The target is a PTS EIIB type-4 domain-containing protein.

Target sequence: MAISFLRIDDRLIHGQMAASWIGSSPCDGIVVVDDDAAANEIQKKVLLSILPSVKTWVFSISEATEKLPKVIESQKQYYVVVRSASALNRLAGQIPQLLKARSKVNVGPLSKRADAIAVNKGQSIVPEEIPAFRQLAGLGFSIEFRLLPDTVAVSWESVAKKLAG

Starting nanobody, numbered sequentially along the chain: QVQLQESGGGLVQAGGSLRLSCTTSGFNMSDHVLSWFRQAPGEEREFVGAIVWPYDITDYADSVKGRFTISRDNAKNTFYLQMNSLKTEDTAVYYCAAIGIYDILRGLPYSYWGQGTQVTVSS

Folding the sequences together gives this model.
Amino acid sequence: MAISFLRIDDRLIHGQMAASWIGSSPCDGIVVVDDDAAANEIQKKVLLSILPSVKTWVFSISEATEKLPKVIESQKQYYVVVRSASALNRLAGQIPQLLKARSKVNVGPLSKRADAIAVNKGQSIVPEEIPAFRQLAGLGFSIEFRLLPDTVAVSWESVAKKLAG
Amino acid sequence: QVQLQESGGGLVQAGGSLRLSCTTSGFNMSDHVLSWFRQAPGEEREFVGAIVWPYDITDYADSVKGRFTISRDNAKNTFYLQMNSLKTEDTAVYYCAAIGIYDILRGLPYSYWGQGTQVTVSS
């Protein structure tokens, strides 16, 4: 309820994609959890400015450990965004109630790397993140690759089956 | 083809002022972070300041805050570094640089760099 959308996105917020998701379900604010963005004044200032009509917070994982439990108990609907499956594993390790609050994870944009593995139309993953996706699934997260609300979704289970062979 | 070219460097007395220009082509300044860096001999390149267009969000290194100002002129495809109250430790080669907003959010290195312009501050 209080976390209405949990997303992995290596750009954290992309204005046009975020607007599409907000248009399909209510969003009272966006919480970005990323150690690098929280420590980088330019990245933080950009994130706070991309969607001027939507309130945005940028936390380190340490700050999120204090703040996110209050978000989980809120009557408002928040989007929570992290940079990677590895970052989500670290966050979930610090906030045990996160899985219960939101088990469904949307995975966003296409990696620009030549060695990225295609998993859906317009979406790929980097090979070094495969163990992190497996770990999230093992914890009980339901992982879905879906670019936009009206596009075809591919589950992590389907991707994992293709990677095995 | 993206190009950045600095101009306006030179010799200036301590306490003086100098304005650097960076003329750009081949990209839209309005969706980039536009930055100045400098490198003194034997030192690593260091961040001086940035402006994020279109919001005119600025950030400056502590060593130049209050003395240096970044501005831009989209009609001329140019952004500027106004340097006031110059000190001898400001002596360096100054570089302009640019990176797309979504590339900086990915943590990528700056995509485009100028050739550099020498600023020498004499006592």
């Amino acid at each position: 309820m209080a976390i209405s959308f949990l997303r992995i996105d290596d750009r954290l917020i992309h204005g046009q994609m975020a607007a599409s998701w907000i248009g399909s379900s209510p969003c009272d604010g966006i919480v970005v959890v990323d150690d690098d963005a929280a420590a980088n004044e330019i990245q933080k200032k950009v994130l706070l400015s991309i969607l001027p009509s939507v309130k945005t917070w940028v936390f380190s994982i340490s700050e999120a450990t204090e703040k996110l439990p209050k978000v989980i108990e809120s009557q408002k609907q928040y989007y929570v965004v992290v940079r990677s499956a590895s970052a989500l594993n670290r966050l979930a390790g610090q906030i045990p109630q996160l899985l219960k609050a939101r088990s469904k994870v949307n995975v966003g944009p296409l990696s620009k790397r030549a060695d990225a593995i295609a998993v859906n139309k317009g979406q790929s993953i980097v090979p070094e993140e495969i163990p992190a996706f497996r770990q999230l699934a093992g914890l009980g997260f339901s992982i879905e690759f879906r670019l936009l609300p009206d596009t075809v979704a591919v589950s992590w289970e389907s991707v994992a089956k293709k990677l095995a062979g | 083809q993206v190009q950045l070219q600095e101009s306006g460097g030179g010799l200036v007395q301590a306490g003086g002022s100098l304005r650097l220009s960076c003329t750009t082509s081949g990209f839209n300044m309005s969706d980039h972070v536009l930055s100045w860096f400098r490198q003194a001999p034997g030192e690593e390149r260091e961040f001086v300041g940035a402006i994020v267009w279109p919001y005119d969000i600025t950030d400056y290194a502590d060593s130049v805050k209050g003395r240096f100002t970044i501005s831009r002129d989209n009609a001329k495809n140019t952004f500027y570094l106004q340097m006031n109250s110059l000190k001898t430790e400001d002596t360096a080669v100054y570089y302009c640089a640019a990176i797309g907003i979504y590339d900086i959010l990915r943590g990528l290195p700056y995509s485009y760099w100028g050739q550099g312009t020498q600023v020498t501050v004499s006592s």

None of these binders was made or assayed, so all structures and outcomes are computed predictions.

Candidate 1 mutates the binder's Arg106 to Glu in CDR3. The arginine lies against target Asp10 and the like-charged Arg11, forming a salt bridge with Asp10. What does reversing its charge do?

Result: The mutation is predicted to diminish binding greatly, and the starting design remains the running best. Glu106 loses the salt bridge and only grazes target Arg11. An acid is probably unwelcome beside Asp10, despite the positive charge nearby.

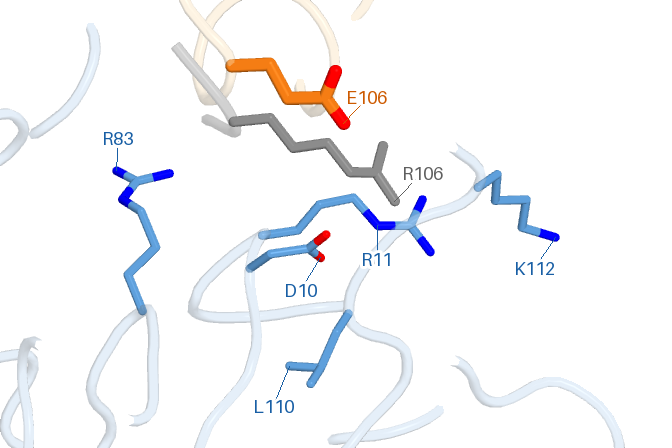
Arg106 to Glu near target Asp10, Arg11 and Lys112, with the old side chain gray, the new one orange and target residues blue. Only one of the repeated predictions is pictured each time, with dashes for its possible hydrogen bonds; the discussion ignores those that don't recur across predictions.

Candidate 2 changes Asp59 to Tyr in CDR2 and Leu105 to Tyr in CDR3. The aspartate touches target Glu41 and Ile42 and forms a salt bridge with Lys45. The leucine nestles among target Arg11, Gln43, Val46 and Leu47, with a backbone hydrogen bond to Arg83. How do the tyrosines fare?

Result: This is a much poorer predicted binder and is set aside. Its position on the target cannot be modelled reliably, so there are no contacts to explain the loss.

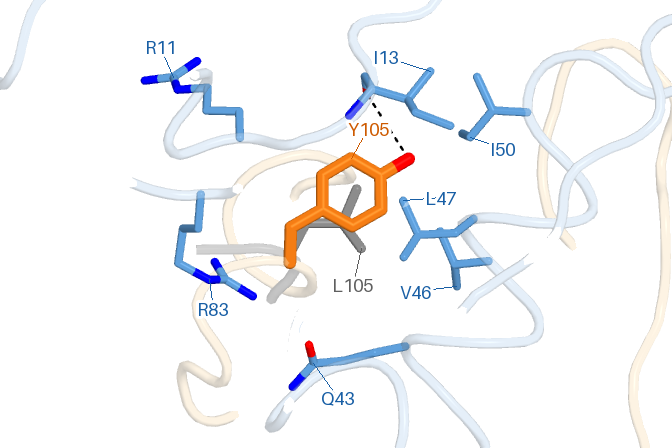
Leu105 to Tyr, with target Arg11, Gln43, Val46 and Leu47.

Candidate 3 changes Trp53 to Ile in CDR2, where the tryptophan has no consistent contact with the target. Does a smaller side chain matter here?

Result: The mutation is predicted to boost binding, and Ile53 is carried forward in the new running best. The isoleucine makes no lasting contact either, so the contacts do not explain the gain.

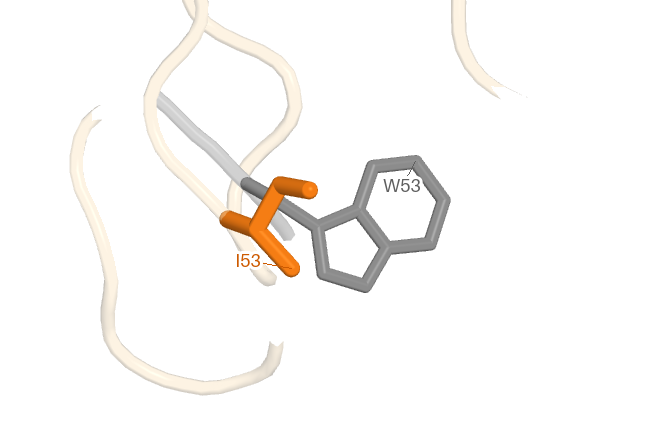
Trp53 to Ile, with no target residue near enough to be shown.

Candidate 4 changes Arg106 to Gln. The arginine pairs with target Asp10 while sitting near the positive Arg11 and Lys112. How does a neutral, polar residue compare?

Result: It gives a poorer predicted binder, so Arg106 stays. Gln106 still rests on target Arg11, and a hydrogen bond to Asp10 replaces the salt bridge. The loss is milder than with glutamate, which suggests that this position prefers positive to neutral, and neutral to negative.

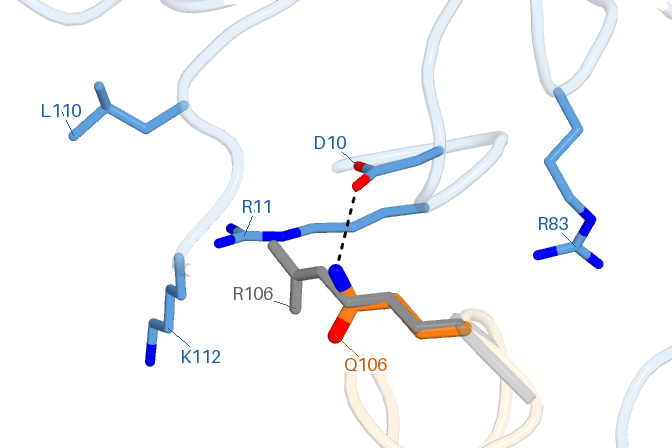
Arg106 to Gln, with target Asp10, Arg11 and Lys112.

Candidate 5 changes Tyr102 to Phe in CDR3. The tyrosine lies against target Arg11 and His14 and hydrogen-bonds to the backbone of Gly15. What follows from removing its hydroxyl?

Result: Predicted binding diminishes sharply, and Tyr102 is kept. Phe102 preserves the ring contacts but cannot bond to target Gly15, and binder Leu105 loses contact with target Arg11. The hydroxyl probably anchors this stretch of the loop.

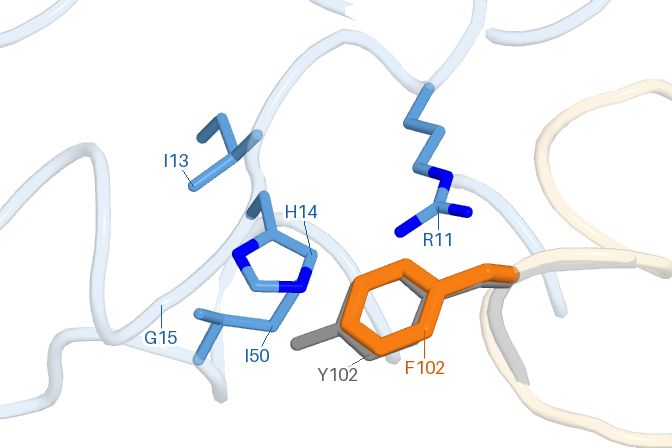
Tyr102 to Phe, with target Arg11, His14 and Gly15.

Candidate 6 combines Ala50 to Phe in CDR2 with Arg106 to Glu. The alanine touches target Ile42, and the arginine bridges to target Asp10. What is their joint effect?

Result: The pair is predicted to diminish binding greatly and is dropped. Phe50 meets target Lys45 and Val46 instead of Ile42, and neighbouring contacts shift along that helix. Glu106 puts negative charge beside target Asp10. That mutation was costly alone, so the share due to Phe50 is unknown.

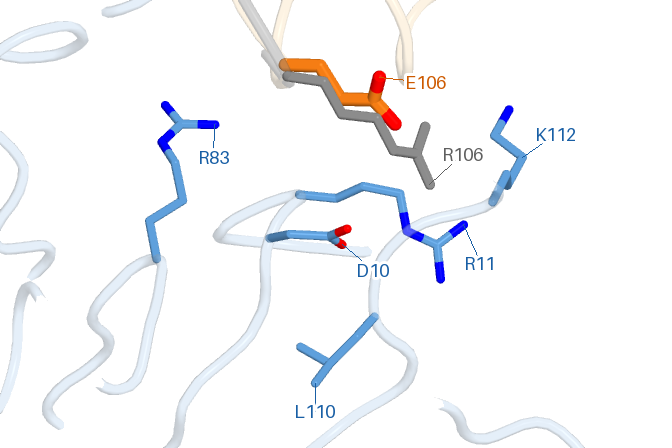
Arg106 to Glu, with target Asp10, Arg11 and Arg83.

Candidate 7 changes Val33 to Trp in CDR1 and Arg106 to Trp. The valine rests on target Ile42, while the arginine engages target Asp10 and Arg11. How do large aromatic rings compare?

Result: They make a far poorer predicted binder, and the running best stands. No dependable bound arrangement emerges. Added bulk and the missing positive charge are plausible causes, but cannot be separated.

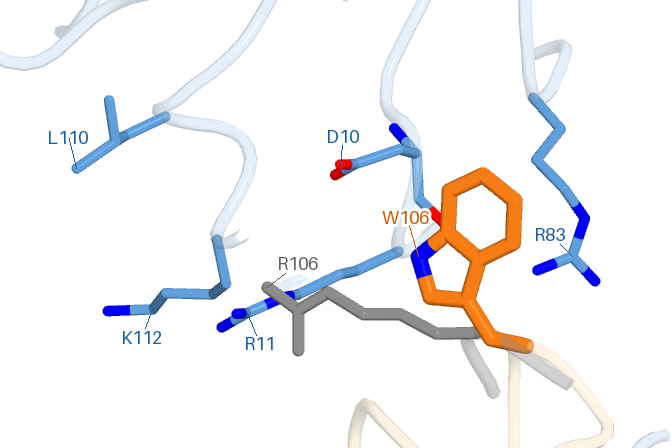
Arg106 to Trp, with target Asp10, Arg11 and Lys112.

Candidate 8 changes Asp59 to Ser and Leu105 to Ser. The aspartate touches target Ile42 and pairs with Lys45, and the leucine contacts target Arg11, Gln43, Val46 and Leu47. What happens with small, polar side chains?

Result: Predicted binding is greatly diminished, and neither serine is kept. Ser59 hydrogen-bonds to target Glu41 and touches Lys45 without a salt bridge. Ser105 retains target Arg11 and the backbone bond to Arg83 but no longer reaches the helix, and binder Ile104 loses its backbone bond to target Gln43. Lost hydrophobic packing and lost charge pairing may both contribute.

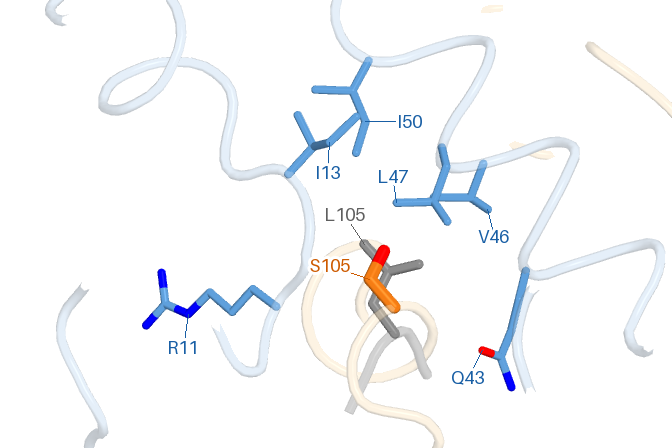
Leu105 to Ser, with target Arg11, Gln43, Val46 and Leu47.

Candidate 9 changes Pro54 to Arg in CDR2 and Ile104 to Phe in CDR3. The proline has no regular target contact, while the isoleucine touches target Ile42 and makes a backbone hydrogen bond to Gln43. How does this pair fare?

Result: It is a better predicted binder, and both mutations join Ile53 in the running best. Arg54 finds no stable partner. Phe104 keeps the earlier contacts and adds packing against target Gln43. Binder Tyr55 and Ile57 now reach target Val46, and binder Asp103 forms a salt bridge with target Lys112, although binder Val33 eases away from target Ile42. The ring may seat CDR3 more snugly, but neither mutation can be credited alone.

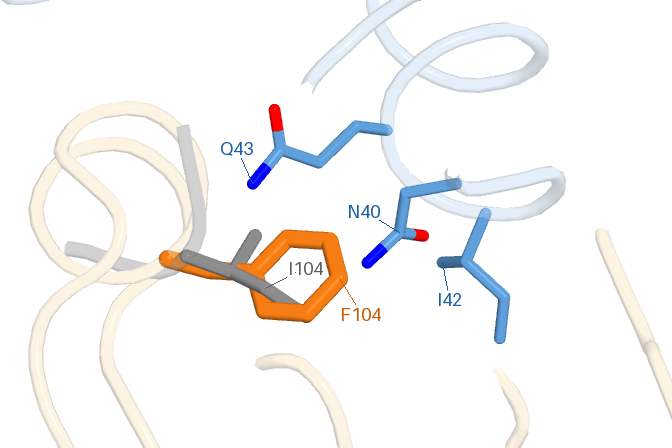
Ile104 to Phe, with target Asn40, Ile42 and Gln43.

Candidate 10 changes Asp103 to Leu in CDR3, where the aspartate pairs with target Lys112. What does a nonpolar residue of similar size do?

Result: The mutation is predicted to diminish binding, so Asp103 stays. Leu103 makes no persistent target contact. Binder Arg106 gains a hydrogen bond to target Ser111 and is no longer close to the charges of Arg11 and Lys112, but this apparently does not repay the lost salt bridge.

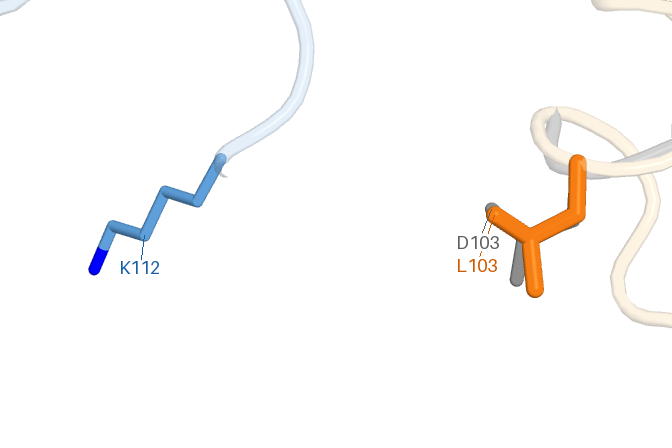
Asp103 to Leu, with target Lys112.

Candidate 11 changes Phe104 to Asp. The phenylalanine lies across target Ile42 and Gln43, with a backbone hydrogen bond to the latter. How does an acid fare here?

Result: A much poorer predicted binder results, and Phe104 is retained. The complex is too uncertain for its contacts to be read. Since isoleucine and phenylalanine both cover target Ile42, a short, charged side chain probably suits that nonpolar surface badly.

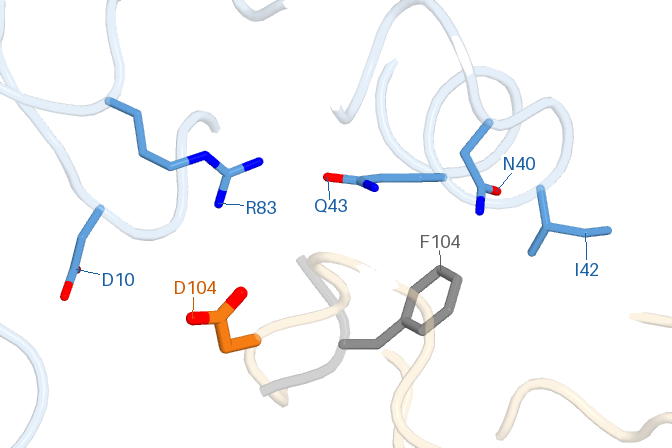
Phe104 to Asp, with target Asn40, Ile42 and Gln43.

Candidate 12 changes Val33 to Ile and Leu105 to Gln. The valine now only brushes target Ile42, while the leucine sits among target Arg11, Gln43, Val46 and Leu47. What do these mutations do together?

Result: They are predicted to diminish binding greatly and are not kept. Ile33 just skims target Ile42 and Val46. Gln105 touches target Arg11 and has backbone hydrogen bonds to Gln43 and Arg83, but gives up Val46 and Leu47. A polar amide at this hydrophobic patch is the likelier cause, though it is not tested alone.

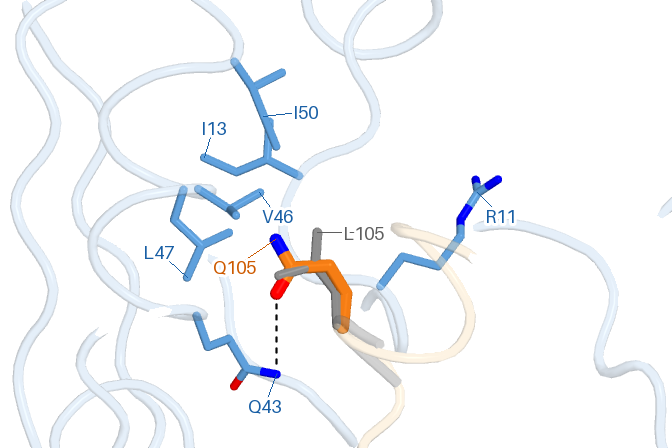
Leu105 to Gln, with target Arg11, Gln43, Val46 and Leu47.

Candidate 13 changes Phe104 to Leu and Arg106 to His. The phenylalanine covers target Ile42 and Gln43, and the arginine forms its salt bridge with target Asp10. How do these fairly conservative mutations fare?

Result: The candidate is a far poorer predicted binder, leaving the running best in place. Leu104 keeps the packing but loses the backbone bond to target Gln43, and binder Tyr102 slips off target Arg11. His106 hydrogen-bonds to target Asp10 and has a backbone bond to Arg83. Being mostly neutral, histidine probably cannot replace the salt bridge, although either mutation may contribute.

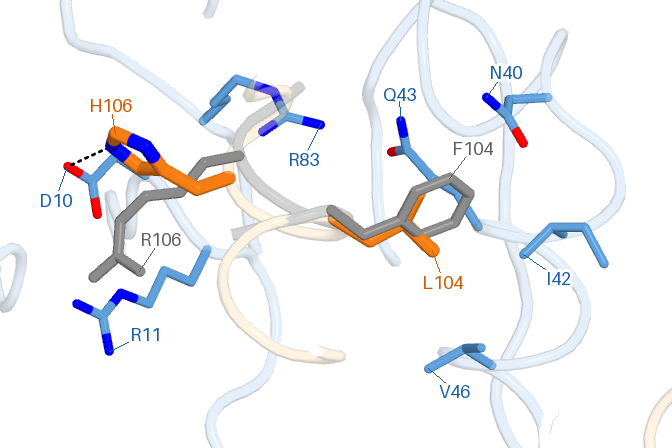
Arg106 to His and Phe104 to Leu, with target Asp10, Arg11, Ile42 and Gln43.

Candidate 14 changes Gly107 to Pro in CDR3. The glycine makes only glancing contact with target Gln43 and Arg83. What does a stiffer backbone do?

Result: Proline is predicted to diminish binding, so Gly107 remains. The same faint contacts persist and do not account for the loss. The loop may need a backbone shape that glycine adopts more easily.

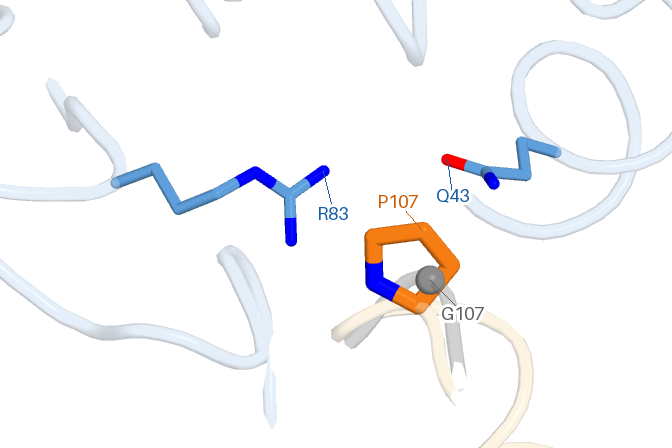
Gly107 to Pro, with target Gln43 and Arg83.

Candidate 15 changes Tyr55 to Phe in CDR2. The tyrosine lies along target Val46, Ser49 and Ile50. What follows from removing this hydroxyl?

Result: Predicted binding is essentially unchanged, and the running best keeps Tyr55. Phe55 touches the same residues, suggesting that the ring does the work here, whereas binder Tyr102 also relies on its hydroxyl.

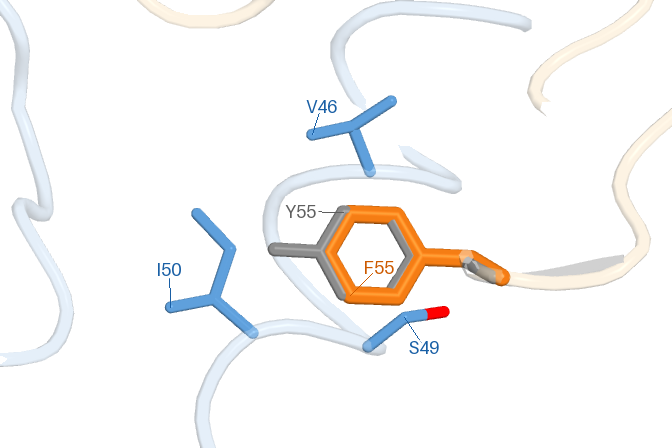
Tyr55 to Phe, with target Val46, Ser49 and Ile50.

Candidate 16 changes Val33 to Trp in CDR1 and Ile101 to Met in CDR3. The old residues only graze target Ile42 and Val46, respectively. What happens when their side chains reach further?

Result: Predicted binding diminishes steeply, and both mutations are discarded. The binder has no trustworthy placement on the target. Both candidates carrying Trp33 behave this way, hinting at crowding, but each has a second mutation.

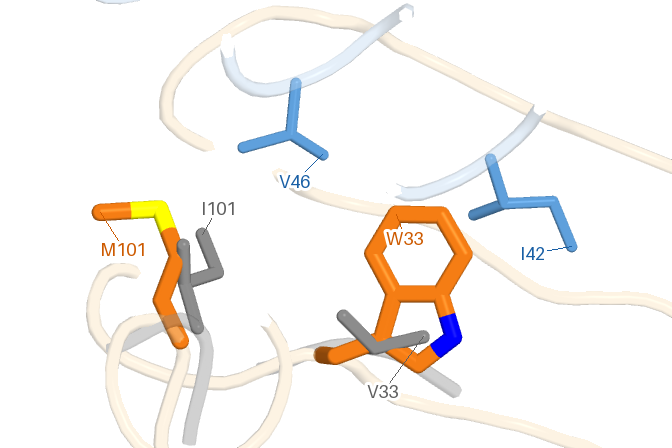
Val33 to Trp and Ile101 to Met, with target Ile42 and Val46.

Candidate 17 changes Tyr102 to Ser and Leu105 to Tyr. The original tyrosine contacts target Arg11, His14 and the Gly15 backbone, and the leucine spans target Arg11, Gln43, Val46 and Leu47. What does relocating the ring do?

Result: This makes a much poorer predicted binder and is not carried forward. Ser102 retains only target Arg11. Tyr105 meets target Val46, Leu47 and Ile50 and keeps the backbone bond to Arg83, but leaves Arg11 and Gln43. Losing the Gly15 bond probably matters, as with Phe102, so the effect of Tyr105 itself is unclear.

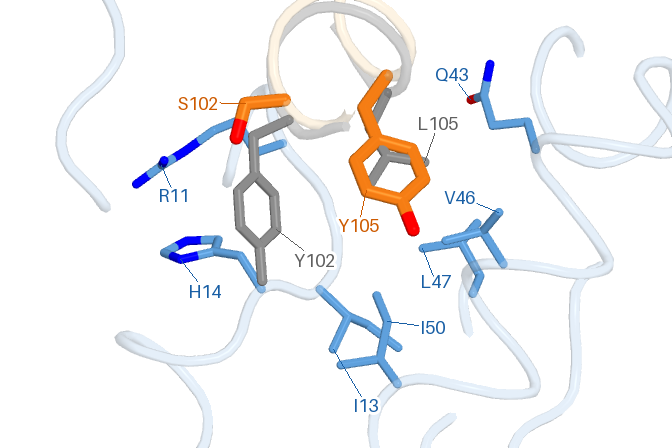
Leu105 to Tyr and Tyr102 to Ser, with target Arg11, His14, Val46, Leu47 and Ile50.

Candidate 18 changes Leu105 to Lys and Arg106 to Gln. The leucine fits between target Arg11 and the helix bearing Val46 and Leu47, and the arginine pairs with target Asp10. What does moving the positive charge by one position do?

Result: The mutations are predicted to diminish binding greatly, and the running best is unchanged. Lys105 leaves the hydrophobic patch and lies against the like-charged target Arg83. Gln106 moves to target Ala39, binder Phe104 picks up target Asn40, and binder Asp103 loses target Lys112. Gln106 alone stayed beside target Asp10, so the lysine probably drives this displacement.

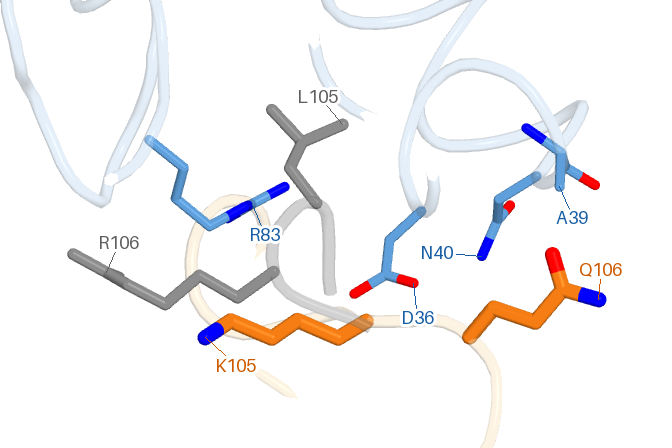
Leu105 to Lys and Arg106 to Gln, with the old binder overlaid on the new pose near target Asp36, Ala39, Asn40 and Arg83.

The best design overall is candidate 9, which carries Trp53 to Ile, Pro54 to Arg and Ile104 to Phe. It is a far better predicted binder than the starting nanobody, and its interface is modelled with confidence.

Final sequence: QVQLQESGGGLVQAGGSLRLSCTTSGFNMSDHVLSWFRQAPGEEREFVGAIVIRYDITDYADSVKGRFTISRDNAKNTFYLQMNSLKTEDTAVYYCAAIGIYDFLRGLPYSYWGQGTQVTVSS

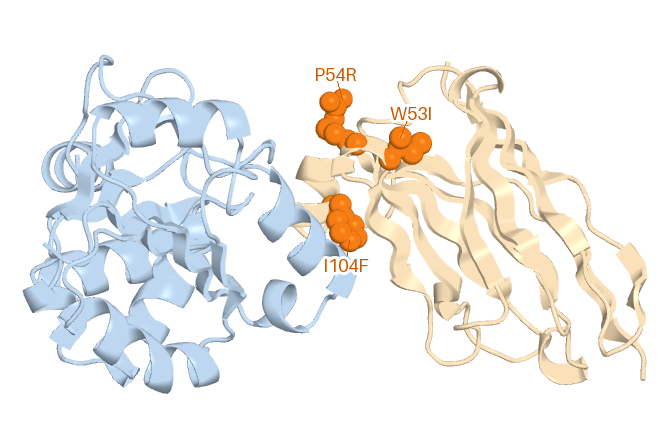
The whole final complex, with the target pale blue, the binder pale orange, and binder Ile53, Arg54 and Phe104 as orange spheres.

The predictions favor a binder whose CDR3 positions 102 to 106 carry the interface. Position 102 wants tyrosine, with its ring on target Arg11 and His14 and its hydroxyl on the Gly15 backbone. An acid at 103 pairs with target Lys112, and arginine at 106 pairs with target Asp10. Between them, hydrophobic side chains are favored: phenylalanine at 104 over target Ile42 and Gln43, and leucine at 105 against target Val46 and Leu47, although every replacement of that leucine comes with another mutation.

CDR2 holds the same target helix in the model. Binder Ala50, Val52, Tyr55 and Ile57, helped by framework Phe47, cover its face from Ile42 to Ile50, while binder Thr58 and Asp59 engage target Lys45 through a backbone hydrogen bond and a salt bridge. Tyrosine and phenylalanine serve about equally at 55, and isoleucine is favored over tryptophan at 53 for reasons the contacts do not reveal.

The predictions argue against removing the hydroxyl at 102, losing the charge at 103 or 106, and placing an acid at 104 or 106 or a proline at 107. With less certainty, because the mutations come in pairs, they also disfavor polar or charged residues at 105 and bulky rings at 33 and 50.